# Side-chain swaps in a nanobody against an NTP binding protein

The target is an NTP binding protein from Hydrogenophilus.

Target sequence: MADRGVIALSGVVTVYTAHEWVDRYPAGAASITVDASGVRACDSALIALLLAWRRRANRDGATITVRNLPESAVALANIYGVASLVS

Starting nanobody, numbered sequentially along the chain: QVQLVESGGGLVQAGGSLRLSCAASGFTDIILSIWWYRQAPGKEREWVAAIFPVVDVIWYADSVKGRFTISRDNAKNTVYLQMNSLKPEDTAVYYCNVDTADSSGKYTEYWGQGTQVTVSA

Predicted complex (target, then binder):
Amino acid sequence: MADRGVIALSGVVTVYTAHEWVDRYPAGAASITVDASGVRACDSALIALLLAWRRRANRDGATITVRNLPESAVALANIYGVASLVS
Amino acid sequence: QVQLVESGGGLVQAGGSLRLSCAASGFTDIILSIWWYRQAPGKEREWVAAIFPVVDVIWYADSVKGRFTISRDNAKNTVYLQMNSLKPEDTAVYYCNVDTADSSGKYTEYWGQGTQVTVSA
Repeated sequence: MADRGVIALSGVVTVYTAHEWVDRYPAGAASITVDASGVRACDSALIALLLAWRRRANRDGATITVRNLPESAVALANIYGVASLVS
Repeated sequence: QVQLVESGGGLVQAGGSLRLSCAASGFTDIILSIWWYRQAPGKEREWVAAIFPVVDVIWYADSVKGRFTISRDNAKNTVYLQMNSLKPEDTAVYYCNVDTADSSGKYTEYWGQGTQVTVSA
């Protein structure tokens, strides 16, 4: 059974809101895509969210792929030295 | 050798306070996140607080926000969970959890043994 999950990020994903997303993880999925095309504003908390989801995927033996990350989030990930951990 | 040792649990009446400690030793990799989880009898383990040192982010679960505070003393390699206004539903075993990455980007996750918190009505 091929279990696929999609997390469609949207809206404002910042220090005030990102924690609300952490449990919206598709448990049991073997392959997860995080689609960030709907994100309108973000800060470093988006990076923290991606780190949290990747660690959960690693724990579960799932693969996780991030698509359409805002350029500002990519820049922040590079500044923090964690770009390879969130892509 | 990596070790995580929780302490500070105990029995407290509702409305009371406890401070949990997680003493960490042996870490040589980058610490990506530090979490406090809890597990009540018959329930799944759930996170309650997290700190992401590299990105300076702190999270709280809605059920504990405003009552619990996570903090870190880097000099002592210790993470704390200050728990105020405790409720009977906070009764659980509390676990410290650390996620790391090595220079090649390999993730490793560590768990402590847990400390019991019991909140009486």

All structures and binding effects described here come from computation, not experiment.

## CDR2 and its CDR1 neighbours

Round 1 makes two swaps in the binder's CDR2, V54I and V57I, and predicted binding is improved. I54 keeps the valine's contact with target Y80 and also reaches target V82, while I57 lies against target S44, A45 and A48 as before. Slightly longer nonpolar side chains probably fill this surface better, although neither swap is tested alone. The design becomes the incumbent, the best so far and the basis for further swaps.

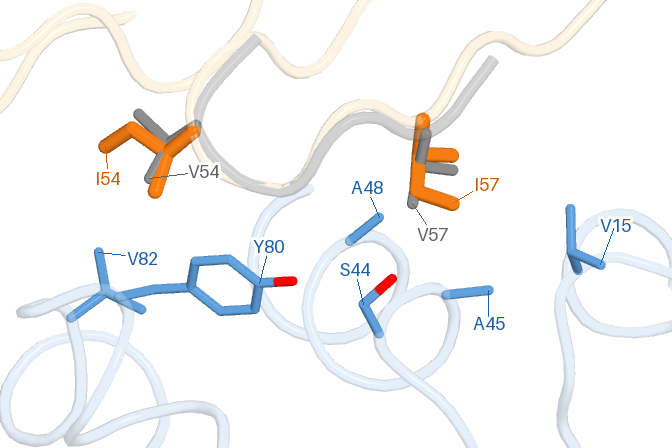
V54I and V57I, with old side chains in gray and new ones in orange, beside target S44, A45, A48, Y80 and V82 in blue. Here and below, any dashes link polar atoms that lie close in one sampled model; the text counts only contacts that most of the models share.

Round 2 combines L32S and W35F in CDR1, and the variant is predicted to bind far more weakly. In the incumbent, L32 touches target L85, and W35 rests against target A52 and R55. The variant cannot be placed reliably on the target, so its contacts are unknown. Both swaps shrink a side chain, and lost nonpolar coverage is a plausible cause.

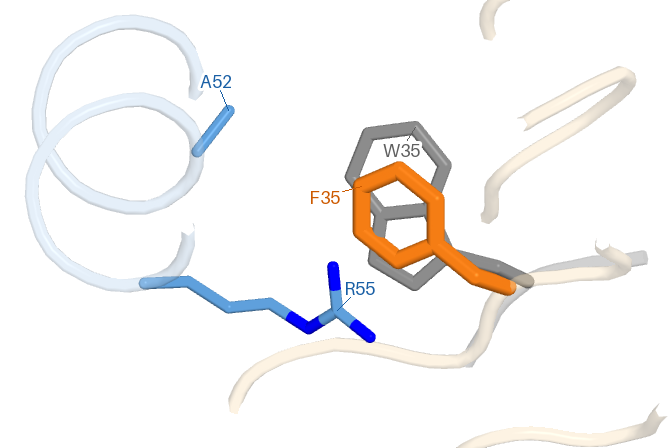
W35F beside target A52 and R55.

With I54V and V55Q, round 3 is far inferior by the score. Returning to V54 gives up target V82, and Q55 trades target A48 for S44. Elsewhere, F52 loses target L51, I57 loses target A48, and Y107 loses its hydrogen bond to the backbone of target L85, although D99 gains a salt bridge to target R55. A long, polar glutamine may unsettle the surrounding fit, but its effect is not separated from the reversion.

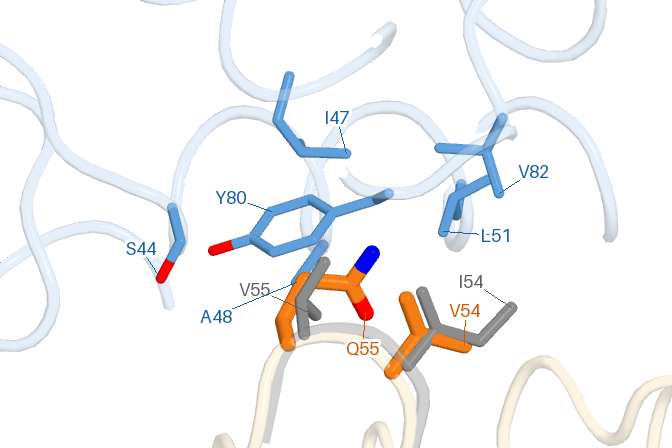
V55Q and I54V among target S44, I47, A48, Y80 and V82.

Round 4 tests V55I alone, and predicted binding is reduced. Isoleucine meets the same target residues as valine, I47, A48 and Y80, while F52 loses contact with target A52. The added carbon finds no new partner and may instead nudge CDR2 out of position.

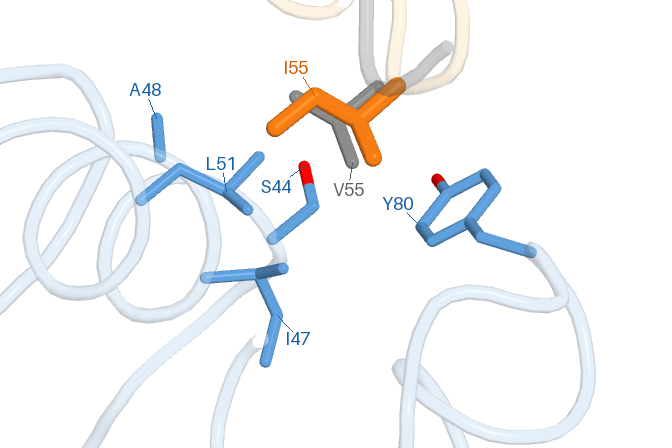
V55I beside target I47, A48 and Y80.

Round 5 pairs I57W with W59N, giving what is expected to be a much weaker binder. The incumbent's I57 covers target S44, A45 and A48, and its W59 spans target H19, V22, A48, L49 and A52. No dependable bound structure emerges for the variant. Asparagine is unlikely to replace so broad a ring, and tryptophan may be too bulky at 57.

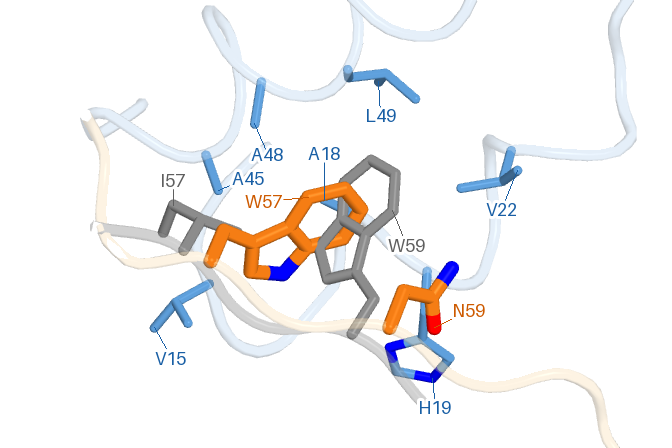
I57W and W59N with target H19, V22, A45, A48 and L49.

In round 6, S33L and I57F together greatly reduce predicted binding. S33 only grazes target R55, whereas L33 meets target L51 and A52. F57 reaches target V15 and A18 but leaves target S44. Despite further gains, including a hydrogen bond from W47 to target D23, established CDR2 contacts disappear: F52 with target A52, I54 with target V82, and V55 with target I47. The larger side chains seem to make new contacts at the expense of the existing fit.

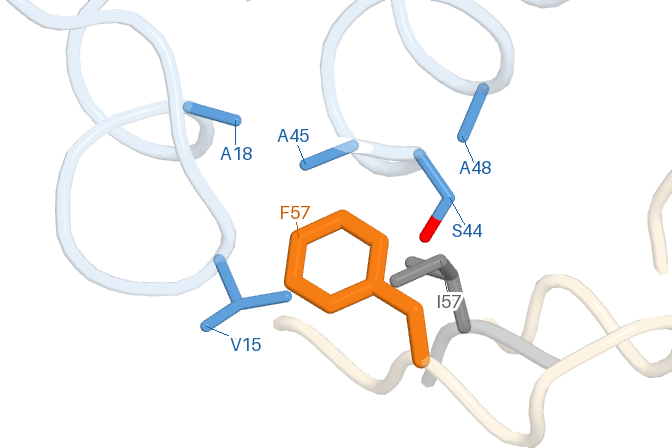
I57F among target V15, A18, S44, A45 and A48.

Round 7 introduces F52L and I54P, and the result is far inferior by the score. In the incumbent, F52 lies over target A48, L51 and A52, and I54 against target Y80 and V82. The variant's placement is too uncertain to interpret. Leucine offers less surface than the ring, and proline may distort the loop, so either could contribute.

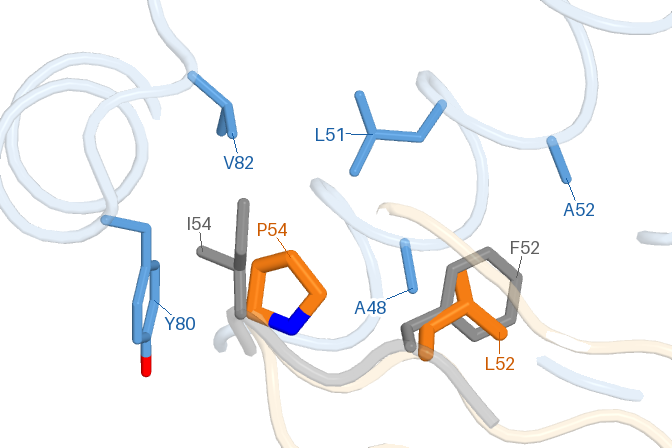
F52L and I54P with target A48, L51, A52, Y80 and V82.

## CDR2 and CDR3 along the target helix

The round 8 variant, carrying F52I and E109Y, is predicted to bind much more weakly. I52 retains only target A48. In CDR3, Y109 replaces the salt bridges to target R55 and R59 with hydrogen bonds to their backbones, and lies against both arginines and target N58. New polar links form elsewhere, including K65 to target H19, but A101 and Y107 lose interactions with target L85. The gains apparently cannot offset removing both the ring at 52 and the charge at 109.

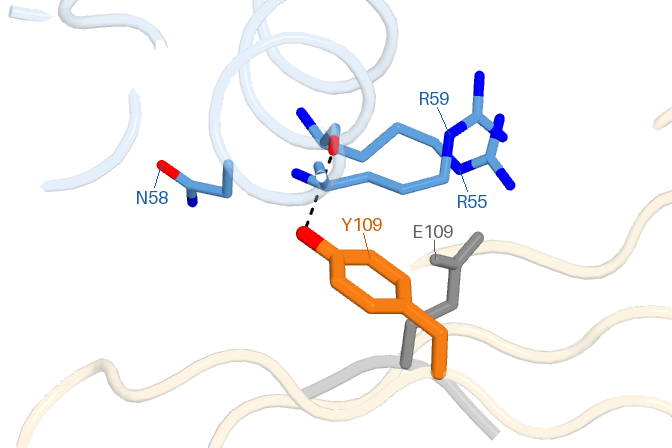
E109Y beside target R55, N58 and R59.

Round 9 changes only position 52, with F52M, and predicted binding is sharply reduced. Methionine keeps target A48 and A52 but misses target L51, and a new salt bridge from D99 to target R55 does not compensate. Read alongside the leucine and isoleucine variants, this suggests that a broad, rigid ring suits this alanine-rich helix face better than an aliphatic chain.

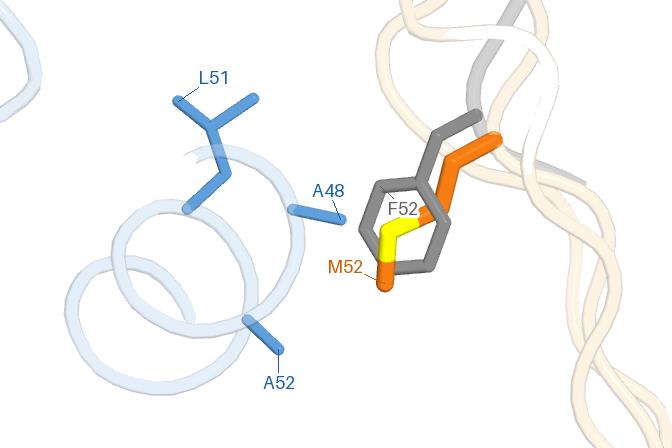
F52M against target A48, L51 and A52.

V55T, in round 10, yields a design expected to be a weaker binder. Threonine still touches target I47 and Y80 but exchanges target A48 for S44, as glutamine does. Its shape is close to valine's, so the likely cost is a hydroxyl in a nonpolar site. The round 1 design remains the incumbent.

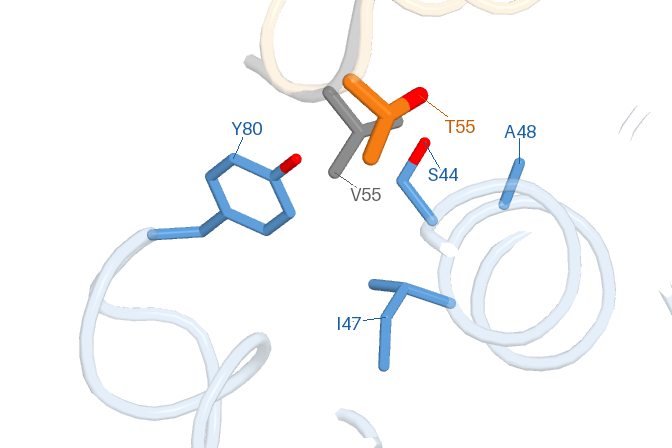
V55T among target S44, I47, A48 and Y80.

## CDR1 and CDR3 at the rim

Round 11 makes the CDR1 swap I30R, and the design is predicted to bind far more tightly. I30 has no consistent partner, whereas R30 forms hydrogen bonds to the backbone of target Y80 and G81, where a helix gives way to a loop. W47 also gains a hydrogen bond to target D23. Arginine's length and donor groups probably let it reach exposed carbonyl oxygens that isoleucine cannot use. R30 is carried forward.

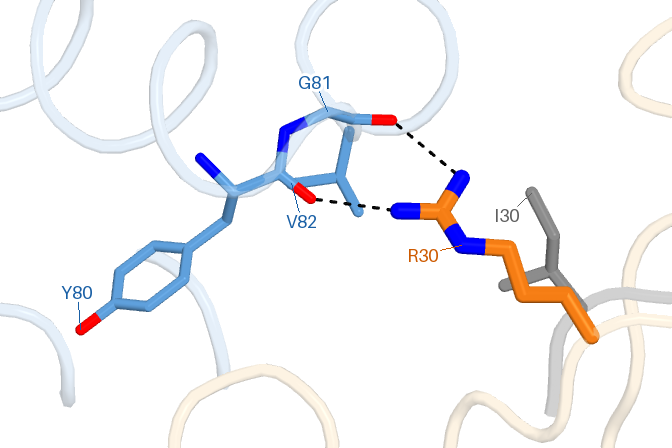
I30R beside target Y80, G81 and V82.

Round 12 adds D29G and Y107E, and the pair is superior by the score. Position 29 makes no lasting contact in either form. E107 gives up the tyrosine's contact with target R55 and its hydrogen bond to the backbone of target L85, but forms a salt bridge with target R54 and a hydrogen bond to target N58. Y37 settles against target R55, while A101 leaves target L85. An acid plausibly suits this arginine-rich surface, though glycine may also help by freeing CDR1. Both swaps enter the incumbent.

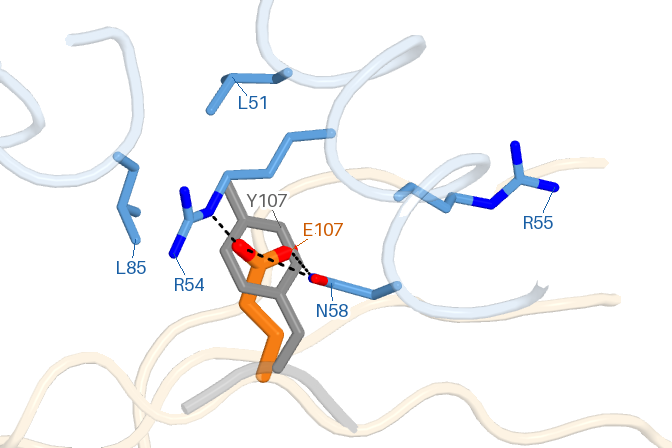
Y107E among target R54, R55, N58 and L85.

## The nonpolar patch and the target arginines

Predicted binding is reduced by I57T in round 13. In this incumbent, I57 touches target V15, S44, A45 and A48, and threonine keeps only target A48. E107 also slips away from target L85. A smaller, more polar side chain appears to leave the patch poorly covered.

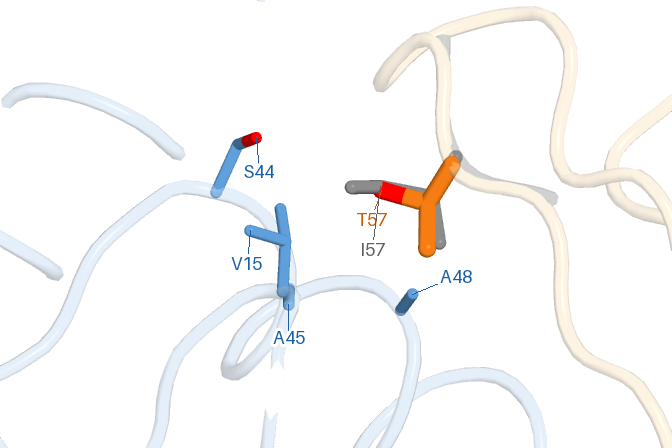
I57T with target V15, S44, A45 and A48.

Round 14 tests E109W, which is inferior by the score. Tryptophan leans on target N58 and R59 but cannot keep the salt bridges to target R55 and R59. Packing is also lost between Y37 and target R55, and between E107 and target L85. This single swap suggests that charge matters more than aromatic surface at 109, consistent with round 8.

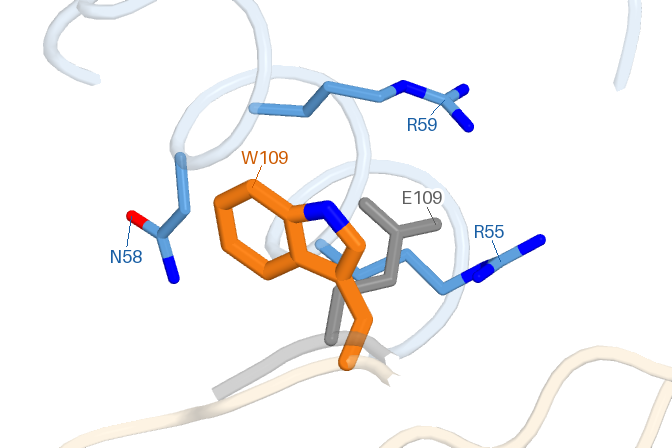
E109W beside target R55, N58 and R59.

Round 15 combines I57Y with G105H, and a much weaker binder is expected. Y57 forms a hydrogen bond to the backbone of target V15 but loses target S44. H105 touches and hydrogen-bonds to target S84, where glycine only skims target R54 and L85. Y37 loses its packing against target R55. These contacts do not readily explain so large a drop, though crowding at 57 or lost flexibility at 105 might.

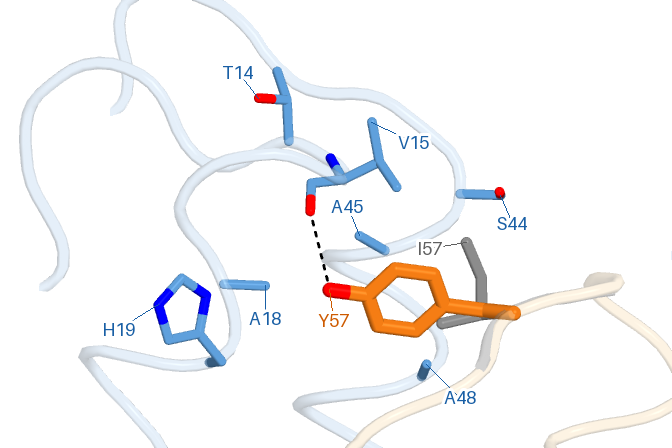
I57Y among target V15, S44, A45 and A48.

With S33T and N97F in round 16, predicted binding is greatly reduced. Position 33 stays marginal, brushing target L51 instead of R55. F97 rests against target R55 but cannot make the asparagine's hydrogen bond. V55 gains target S44, while Y37 loses packing against target R55 and F52 loses target L51. The ring may crowd a polar site, although T33 could share responsibility.

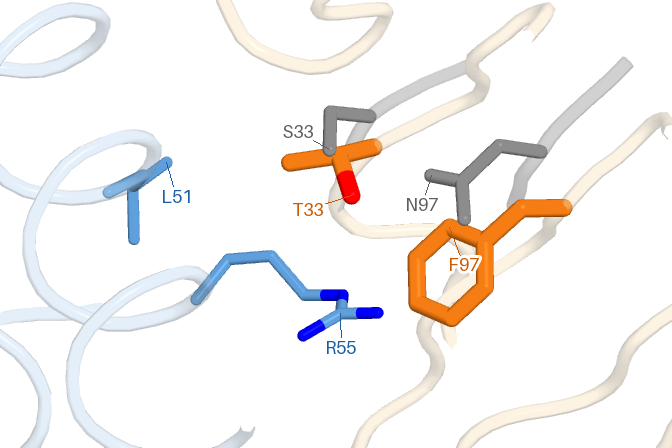
N97F and S33T beside target L51 and R55.

Round 17 brings R30N and S33D, and the variant is predicted to bind more weakly. The shorter N30 loses the hydrogen bond to the backbone of target G81. D33 gains a salt bridge to target R55, but Y37 loses both its hydrogen bond and its packing there. The new acid may simply displace an existing partner, leaving the loss of R30 uncompensated.

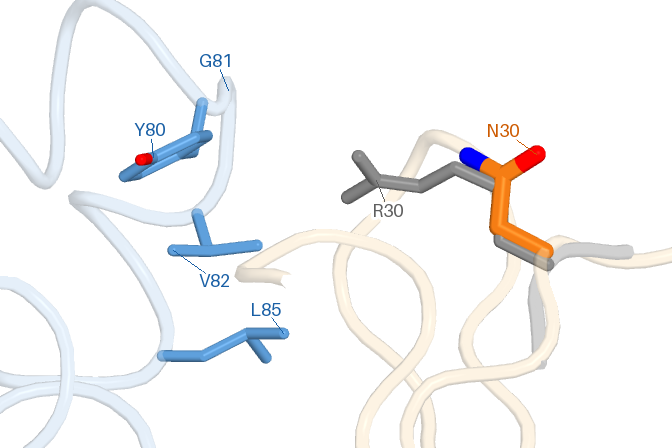
R30N near target Y80, G81, V82 and L85.

The I57G and W59L design of round 18 is far inferior by the score. Glycine retains only a faint contact with target A48. Leucine touches just target A18, whereas tryptophan also covers target H19, V22, A48, L49 and A52. A new hydrogen bond from D62 to target H19 seems a poor exchange for so much nonpolar contact.

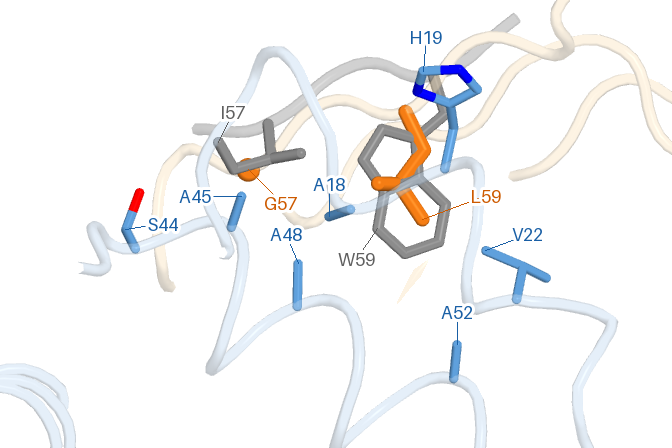
W59L and I57G with target A18, H19, V22, A45, A48 and A52.

Round 19 makes the swap N97S, and predicted binding is essentially unchanged. Serine preserves the hydrogen bond to target R55, and E109 gains packing against the same arginine. Either small polar side chain appears adequate here, and the incumbent keeps N97.

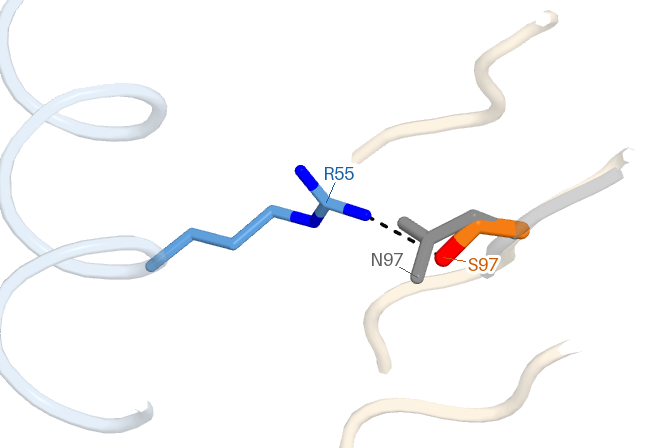
N97S beside target R55.

## The whole interface

The best design overall is the incumbent from round 12, carrying D29G, I30R, V54I, V57I and Y107E. It is predicted to bind far more tightly than the starting nanobody, and its interface is modelled with confidence.

Final sequence: QVQLVESGGGLVQAGGSLRLSCAASGFTGRILSIWWYRQAPGKEREWVAAIFPIVDIIWYADSVKGRFTISRDNAKNTVYLQMNSLKPEDTAVYYCNVDTADSSGKETEYWGQGTQVTVSA

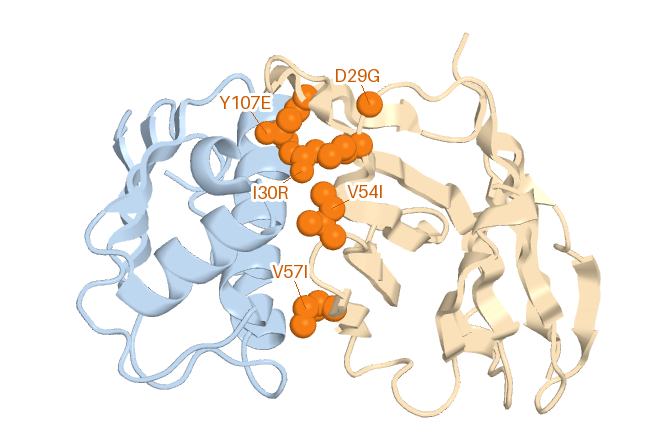
The final complex, with the target in pale blue, the binder in pale orange and the side chains that differ from the start as orange spheres.

The predictions favor a closely fitted nonpolar CDR2 over the surface around target A48. That means aromatic rings at binder F52 and W59, valine at 55, and isoleucine at 54 and 57. Single swaps support the choices at 52, 55 and 57, while those at 54 and 59, like keeping L32 and W35 in CDR1, rest on paired swaps.

Around this core, the predictions favor polar partners. Binder E107 and E109 complement target R54, R55 and R59, and Y37 and a small polar residue at 97 hydrogen-bond to target R55. A long hydrogen-bond donor at binder position 30, arginine reaching the backbone at target G81, gives the clearest gain from a single swap.

The changes to avoid are removing the core rings, adding polarity at 55 or 57, enlarging 55, and trading the charge at 109 for an aromatic group. Rings at 57 or 97 also look unfavorable, though they appear only alongside other swaps. On this target, new contacts tend to improve predicted binding only when the existing CDR2 fit is preserved.